# Reading a nanobody interface on a nucleoside diphosphate kinase regulator

The target is a nucleoside diphosphate kinase regulator from Alphaproteobacteria, possibly just one domain of the protein. The binder is a 116-residue nanobody.

Target sequence: MSEKGRVRKMKEYSKKPRKPSIVIGKTDQERLNNLALVAAERFPEISDGLLLELERARVVADVSVPRNVVRMGSTVEYETDTGDARRVTLVFPRDADISEGKISILTPIGTALLGLAAGQAMNWAARDGRQHKLTVLTVS

Starting nanobody: EVKLVESGGGLVQPGGSLRLSCAASGSSEPMDIMGWYRQTPGKQRDLVADIIKDGKALYGDSVKGRFTISRDNTKNTVYLQMNSLKPEDTAVYYCYGALEGFNAYWGQGTQVTVSS

Predicted complex (target, then binder):
Amino acid sequence: MSEKGRVRKMKEYSKKPRKPSIVIGKTDQERLNNLALVAAERFPEISDGLLLELERARVVADVSVPRNVVRMGSTVEYETDTGDARRVTLVFPRDADISEGKISILTPIGTALLGLAAGQAMNWAARDGRQHKLTVLTVS
Amino acid sequence: EVKLVESGGGLVQPGGSLRLSCAASGSSEPMDIMGWYRQTPGKQRDLVADIIKDGKALYGDSVKGRFTISRDNTKNTVYLQMNSLKPEDTAVYYCYGALEGFNAYWGQGTQVTVSS
């Protein structure tokens, strides 16, 4: 009598990405959707990455976005899997300036940070194709 | 370290023309995007024009038909031909460059003044 086929088979086929739900305010969701669409022609990989994040997001009223959640304009301290700690401000492209620590949402790191809460982690792909992990430490 | 150096600004009469240029140094590859923003006191920077490595350009609404952006990838340099200048075009013009959106770099700005 076989005892192990059905249950083990269902568990073995439960293969899905386990990414945390992110929270985004309605204003940011609308502006970022439009930005991603405009960027698609010139930067399709970055646009696709941002749209994918927006698709997974729980959209709430702007006042309902928790203070510890990364939103446009947030200053974020995060740590990489290489041990580096960074402090950046997440901005729209026209306000980006590496010398002031202002990074565009239209970057892999910027896209990965959006909507994360302090303590959450996210994988992102560097320009060279390597996979990295970041962990949000503080949001202000 | 990437450094952007603008040139070509100045004083010009209404209806006149200027040509701005900006060279990027410190990058072994052409910038993915180069362009120009302008700013008047008390206002945020507005896009004038930008152009990606493959030559596709975007223009701000107020300059379409009057300004032409171009680039020379072998010199890592962007040019802005500004024709039919109006007093409203008076601003500090900032060169902008980015590598796939990861590293945004700005020039120090060059003044363009359109006045009789």

Numbering runs sequentially along each chain, without an antibody scheme. The target's site is mostly helix and loop. On one side, charged Arg42 and Arg127 accompany hydrophobic Phe43 and Ile46. The site continues through Leu106 to Pro108 and the stretch from Pro93 to Ile98.

All structures and binding changes here come from computational prediction, not measurement. Each trial makes substitutions in the nanobody and compares the result with the baseline, the best design so far.

## Trial 1: Ile52Glu

Ile52, in CDR2, rests against the target's Arg42 and Phe43. If we order the Ile52Glu variant, should we expect better or worse binding?

Prediction: Worse. The variant has no reliable pose, so its contacts are unknown. Glutamate could pair with arginine, but it probably makes a poor cover for the phenylalanine ring.

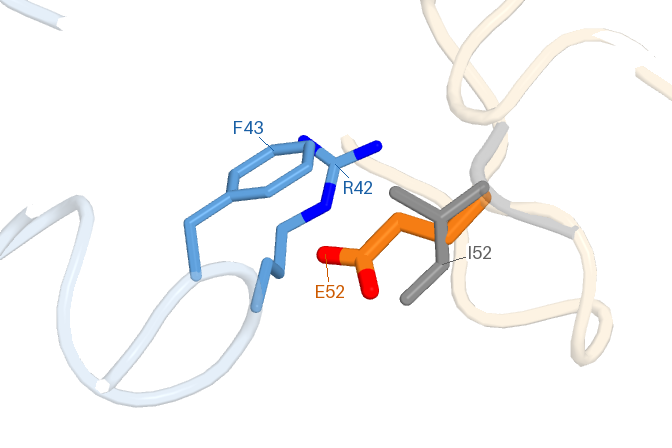
Ile52Glu is overlaid on the baseline pose by Arg42 and Phe43, with the old side chain gray, the new one orange and target residues blue. In every panel, a dashed line is a polar contact in that particular model; the text counts only contacts that most of the models share.

## Trial 2: Phe102Lys

In CDR3, Phe102 lies against the target's Ile46 and Thr107. Is binding tighter or looser after Phe102Lys?

Prediction: Looser, with the binder's placement uncertain. A flexible, charged chain may fit this largely nonpolar patch less well than a ring.

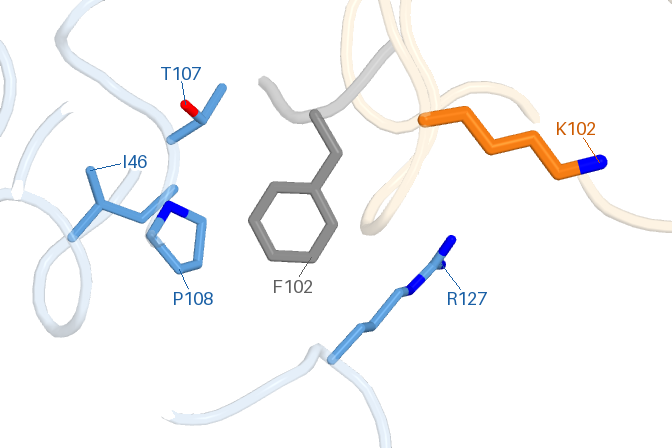
Phe102Lys is overlaid on the baseline pose near Ile46, Thr107 and Arg127.

## Trial 3: Asp50Ser, Glu100Asp, Phe102Gly

Asp50, in CDR2, forms a salt bridge with the target's Arg42. In CDR3, Glu100 leans on target Arg127, and Phe102 on Ile46 and Thr107. What is the impact of Asp50Ser, Glu100Asp and Phe102Gly together?

Prediction: Most likely negative, and no dependable pose emerges. A charge disappears, an acid shortens and a ring goes, so blame cannot be assigned.

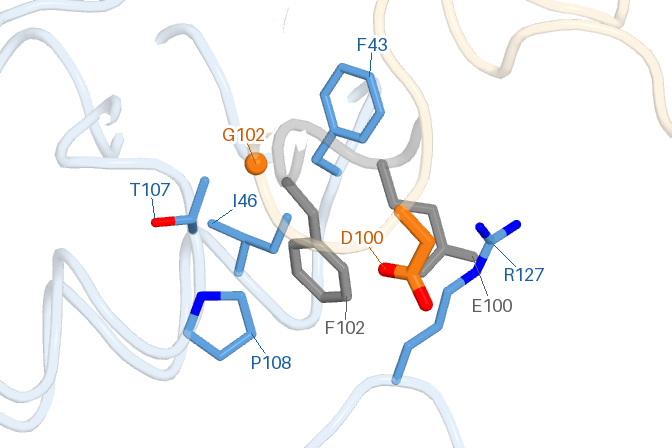
Phe102Gly and Glu100Asp are overlaid on the baseline pose near Ile46, Thr107 and Arg127.

## Trial 4: Asp50Glu

Asp50Glu lengthens the acid paired with the target's Arg42 by one carbon. Would the nanobody bind any differently?

Prediction: Yes, more weakly, and its position is unresolved. Since the charge is preserved, the salt bridge plausibly depends on reach and geometry too.

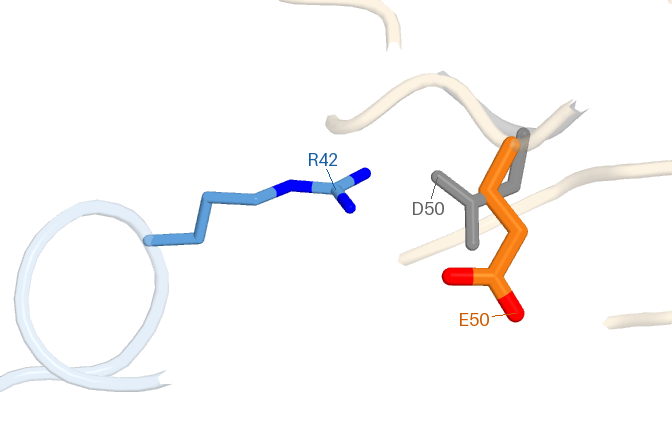
Asp50Glu is overlaid on the baseline pose beside Arg42.

## Trial 5: Leu99Phe, Asn103Asp, Ala104Ser

In CDR3, Leu99 grazes the target's Arg127 and Asn103 contacts Ile98. Ala104 sits against target Ala96 and shares a backbone hydrogen bond with Ile98. Does combining Leu99Phe, Asn103Asp and Ala104Ser improve binding or reduce it?

Prediction: Binding drops, with no trustworthy pose. The new aspartate might be repelled by the target's nearby Asp97, but either other substitution could be responsible.

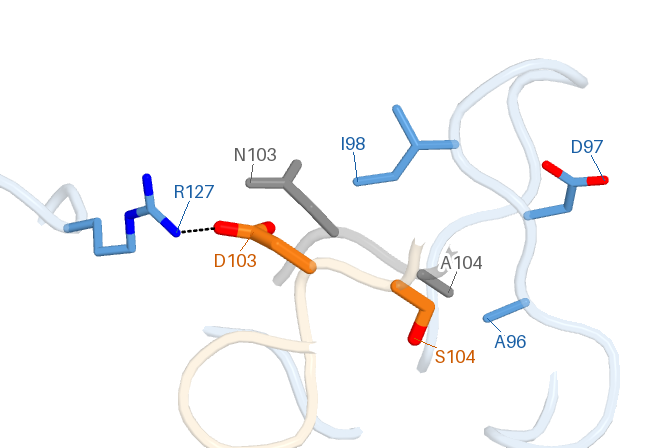
Asn103Asp and Ala104Ser appear near Ala96, Asp97 and Ile98.

## Trial 6: Asp50Leu

Asp50Leu puts a branched hydrocarbon in place of the acid facing the target's Arg42. Tighter or looser?

Prediction: Looser, and the binder cannot be placed with confidence. Leucine cannot make a salt bridge. Together with the glutamate result, this suggests that both charge and length matter here.

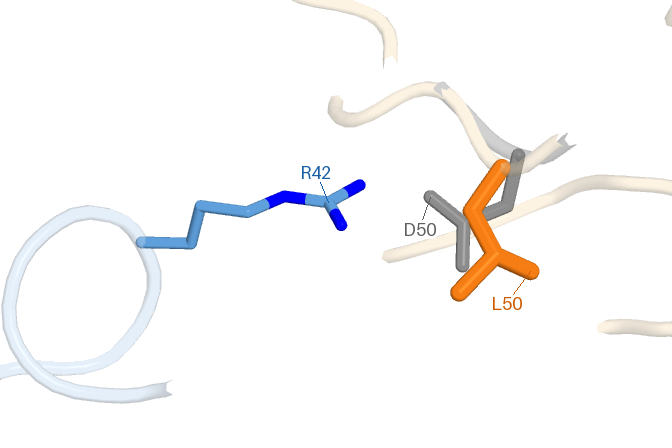
Asp50Leu is overlaid on the baseline pose beside Arg42.

## Trial 7: Lys56Pro, Leu58Pro

In CDR2, Lys56 brushes the target's Glu41 and Arg42, while Leu58 rests on Arg42. How would you describe the effect of Lys56Pro with Leu58Pro?

Prediction: Probably negative, with the pose in doubt. Proline restricts the backbone and lacks an amide hydrogen, so either substitution could distort the segment around the arginine.

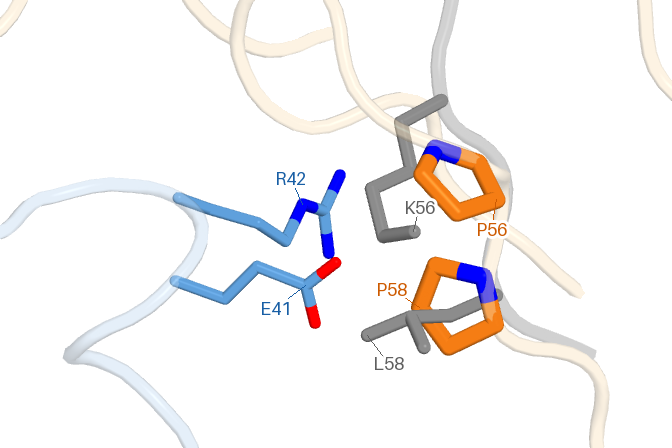
Leu58Pro and Lys56Pro are overlaid on the baseline pose near Glu41 and Arg42.

## Trial 8: Asp32Trp, Asp50Ala, Leu99Phe

Asp32, in CDR1, forms a salt bridge with the target's Arg127, which Leu99 just reaches. Asp50 pairs with target Arg42. Would Asp32Trp, Asp50Ala and Leu99Phe change binding?

Prediction: Yes, it weakens, and no clear pose is found. Both arginines lose an acidic partner, a plausible cause, though the added bulk may also matter.

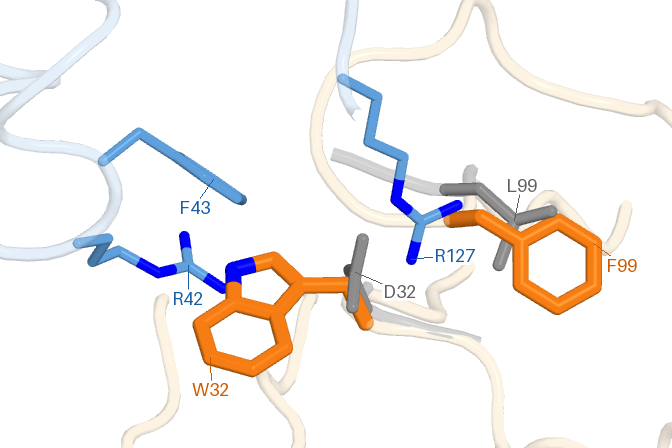
Asp32Trp and Leu99Phe are overlaid on the baseline pose near Arg42, Phe43 and Arg127.

## Trial 9: Ile52Glu, Lys56Gly, Glu100Phe

Ile52 covers the target's Arg42 and Phe43, Lys56 skims Glu41 and Arg42, and Glu100 meets Arg127. Would a variant carrying Ile52Glu, Lys56Gly and Glu100Phe bind better or worse?

Prediction: Worse, without a reliable pose. Ile52Glu is already unfavorable alone, so we learn little about its companions.

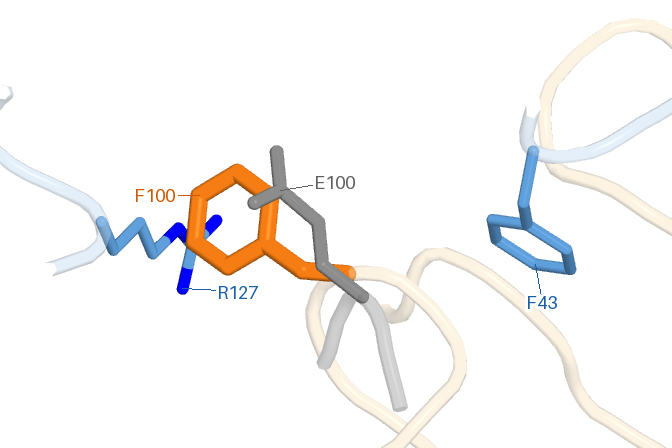
Glu100Phe is overlaid on the baseline pose near Phe43 and Arg127.

## Trial 10: Leu58Gln, Glu100Arg, Phe102Leu

Leu58 contacts the target's Arg42, Glu100 its Arg127, and Phe102 its Ile46 and Thr107. Is binding tighter or looser with Leu58Gln, Glu100Arg and Phe102Leu?

Prediction: Looser, and the new contacts are uncertain. A positive charge beside target Arg127 is one suspect, and the missing ring is another.

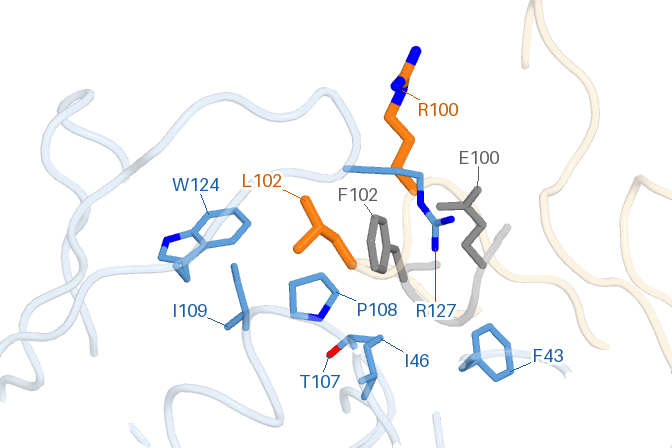
Phe102Leu and Glu100Arg appear near Ile46, Thr107 and Arg127.

## Trial 11: Ile33Val, Phe102Arg

Ile33, in CDR1, lies on the target's Phe43, and Phe102 on Ile46 and Thr107. What impact do Ile33Val and Phe102Arg have?

Prediction: Most likely negative, with the pose unsettled. Arginine may share lysine's drawback at position 102, although the shorter valine could also give up packing.

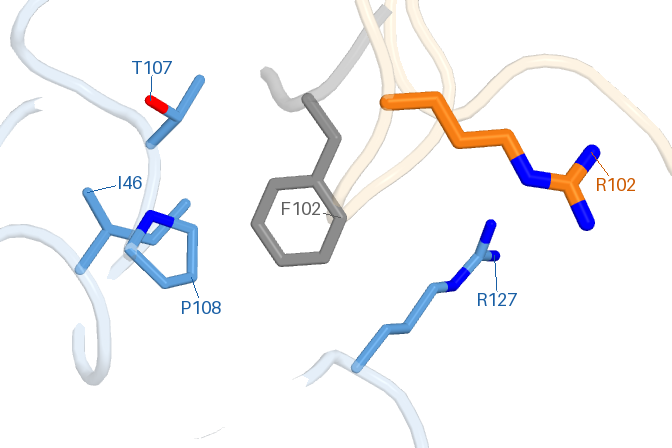
Phe102Arg is overlaid on the baseline pose near Ile46, Thr107 and Arg127.

## Trial 12: Ile33Leu, Phe102Tyr

Ile33Leu moves a branch in the side chain touching the target's Phe43. Phe102Tyr adds a hydroxyl to the ring against target Ile46 and Thr107. Would this pair bind any differently?

Prediction: Yes, far more strongly, and it becomes the baseline. Leu33 only brushes Arg42 and Phe43, and Tyr102 only grazes Thr107. Elsewhere, the binder's Lys56 gains a backbone hydrogen bond to Arg42, while its Tyr37 loses contact with target Arg94. These light contacts do not explain so large a gain, and neither substitution is tested alone.

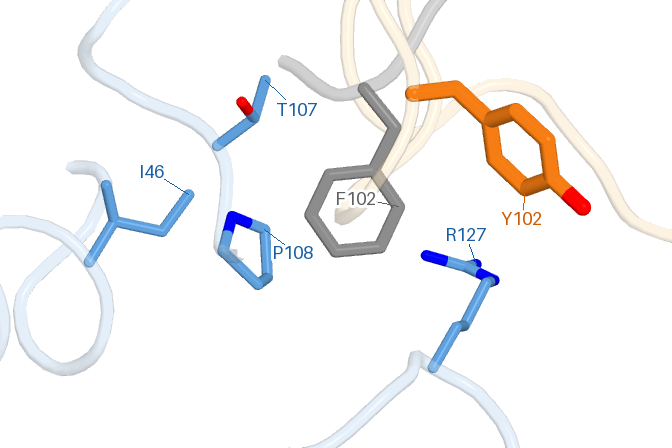
Phe102Tyr appears with Ile46, Thr107, Pro108 and Arg127.

## Trial 13: Ala57Asp, Glu100Thr

In the new baseline, Ala57 of CDR2 just reaches the target's Arg42, and Glu100 lightly touches Ile46 and Arg127. If we order Ala57Asp with Glu100Thr, is binding better or worse?

Prediction: Far worse. Asp57 holds no stable contact, Thr100 merely skims Phe43, Ile46, Pro108 and Arg127, and Lys56 loses its hydrogen bond to Arg42. A disturbed CDR2 or the loss of an acid near Arg127 could be responsible.

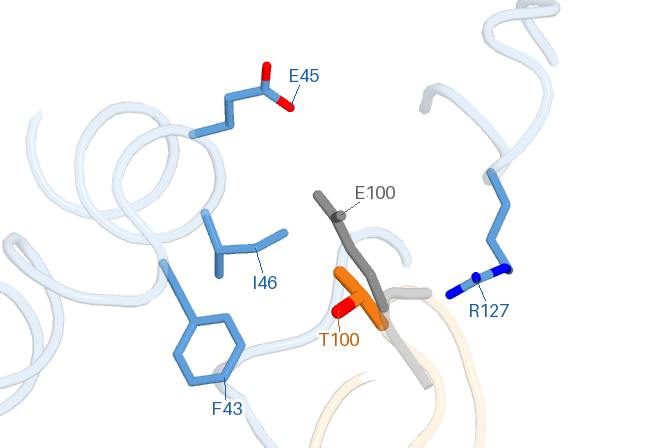
Glu100Thr appears with Phe43, Glu45, Ile46 and Arg127.

## Trial 14: Tyr102Asp, Ala104Arg

Tyr102 grazes the target's Thr107, while Ala104 sits on Ala96 and bonds to the backbone of Ile98. Tighter or looser after Tyr102Asp and Ala104Arg?

Prediction: Much looser. Yet Asp102 contacts Phe43 and Leu106, with a backbone hydrogen bond to the latter, and Arg104 keeps alanine's contacts while adding Pro93. More contact need not mean a better fit: placing charges against these nonpolar residues may cost more than it returns.

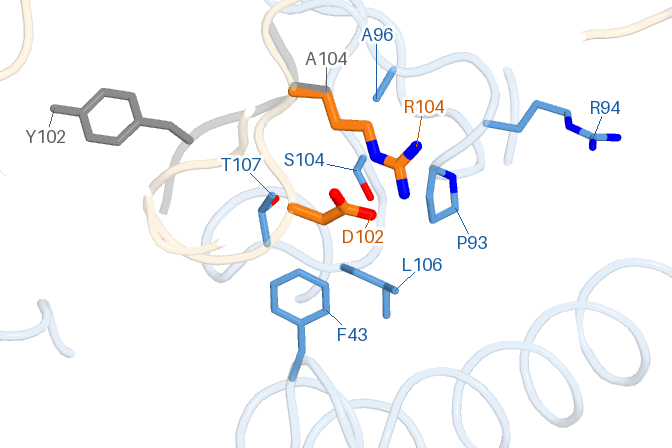
Tyr102Asp and Ala104Arg appear near Phe43, Pro93, Ala96 and Leu106, with the old binder overlaid on the new pose.

## Trial 15: Gly101Tyr

Gly101, in CDR3, has no consistent contact with the target. How would you describe the impact of Gly101Tyr?

Prediction: Most likely positive, and this is the new baseline. Tyr101 nestles against the target's Phe43, Ile46, Pro108 and Arg127, and hydrogen bonds to Glu45 and Arg127. The binder's Asp32 also gains contact with Phe43. Tyrosine seems to suit this spot by offering a ring to the nonpolar surface and a polar tip to its charged edge.

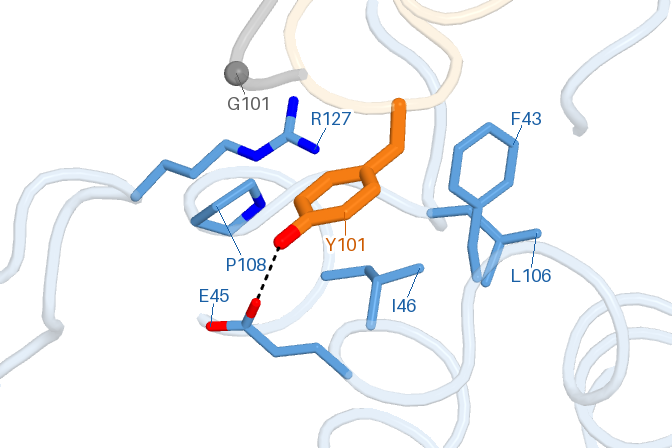
Gly101Tyr appears among Phe43, Glu45, Ile46, Pro108 and Arg127, with the old binder overlaid on the new pose.

## Trial 16: Tyr101Gln

Tyr101Gln replaces the ring among the target's Phe43, Ile46, Pro108 and Arg127 with an amide, which can also form hydrogen bonds. Would binding differ?

Prediction: Yes, it is far weaker. Gln101 retains only Ile46, and the hydrogen bonds are gone. The binder's Asp32 also leaves Phe43, and its Asn103 leaves Thr107. The ring probably both fills the space and steadies its neighbors.

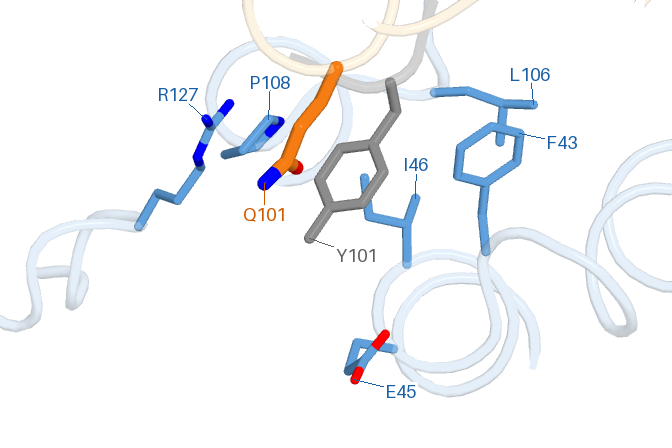
Tyr101Gln appears among Phe43, Glu45, Ile46, Pro108 and Arg127.

## Trial 17: Asp50Glu, Tyr105Leu

Asp50 still pairs with the target's Arg42, and Tyr105 of CDR3 rests on target Ile98. Should we expect better or worse binding from Asp50Glu with Tyr105Leu?

Prediction: Far worse, with no credible pose. This agrees with the earlier result for Asp50Glu alone, but leaves the share of Tyr105Leu unknown.

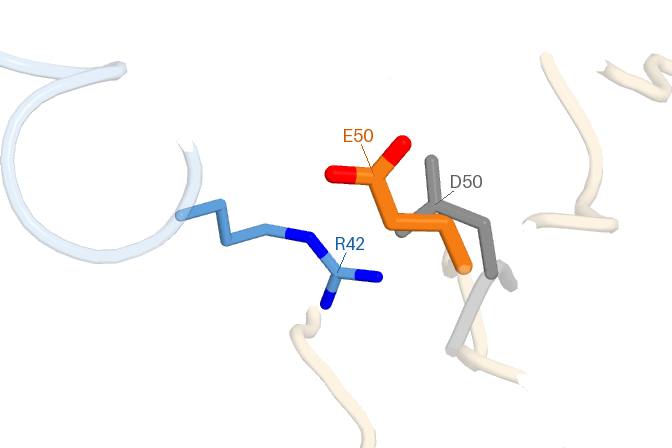
Asp50Glu appears beside Arg42.

## Trial 18: Leu33Ile, Ile51Val, Leu58Asn

Leu33 brushes the target's Arg42 and Phe43. In CDR2, Ile51 grazes Arg42 and Leu58 rests on it. Is binding tighter or looser after Leu33Ile, Ile51Val and Leu58Asn?

Prediction: Tighter, and all three are kept. The restored Ile33 packs against Phe43, while Val51 and Asn58 touch Arg42 only lightly. The binder's framework Gln44 gains a hydrogen bond to target Arg94, and Tyr102 gains a backbone hydrogen bond with Leu106. The interface may be better seated overall, but no single substitution can take the credit.

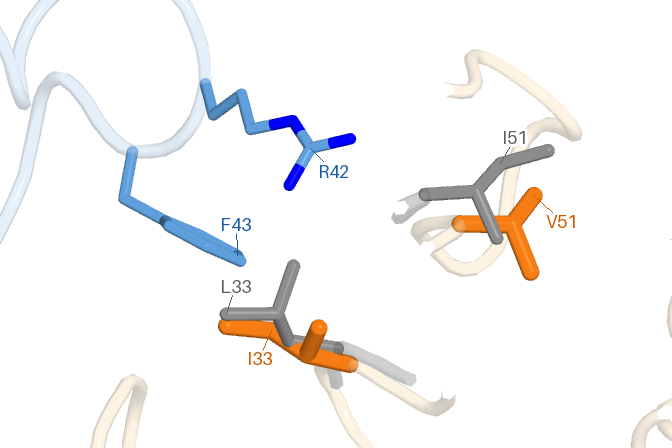
Leu33Ile and Ile51Val appear with Arg42 and Phe43.

## The resulting design

The best design is the trial 18 variant, carrying Ile51Val, Leu58Asn, Gly101Tyr and Phe102Tyr relative to the start. It is predicted to bind far better than the starting nanobody, with a confidently modelled interface.

Final nanobody: EVKLVESGGGLVQPGGSLRLSCAASGSSEPMDIMGWYRQTPGKQRDLVADVIKDGKANYGDSVKGRFTISRDNTKNTVYLQMNSLKPEDTAVYYCYGALEYYNAYWGQGTQVTVSS

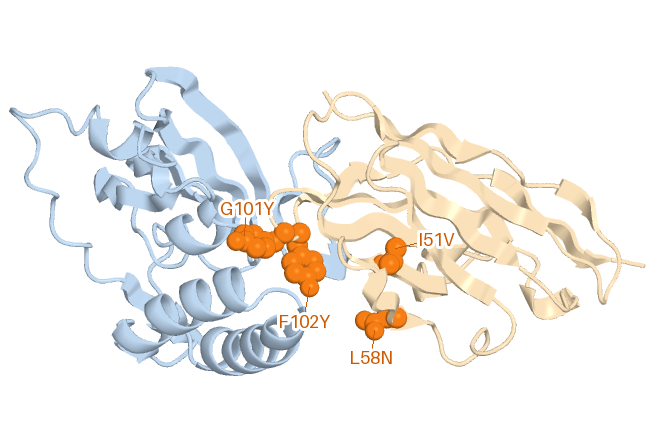
The final complex shows the target in pale blue, the binder in pale orange and side chains that differ from the start as orange spheres.

## What this target wants

The predictions favor aromatic side chains in CDR3. Tyr101 has the clearest support, covering the target's Phe43, Ile46 and Pro108 while hydrogen bonding to Arg127. Tyr102 ends up against Phe43, Pro93 and Leu106, and every variant with a nonaromatic residue there fares worse, though usually alongside other substitutions.

They also favor acids facing the target's arginines: aspartate specifically at binder position 50 for Arg42, and, on less direct evidence, Asp32 and Glu100 near Arg127. Hydrophobic Ile33 and Ile52 cover target Phe43. Further along, the binder's Ala104, Tyr105 and Trp106 hold the target's Ala96 to Ile98 through packing and backbone hydrogen bonds, while framework Gln44 and Arg45 engage Arg94.

The predictions argue against lengthening or neutralizing Asp50, putting glutamate at 52 or a charge at 102, removing the ring at 101, and placing prolines at both 56 and 58.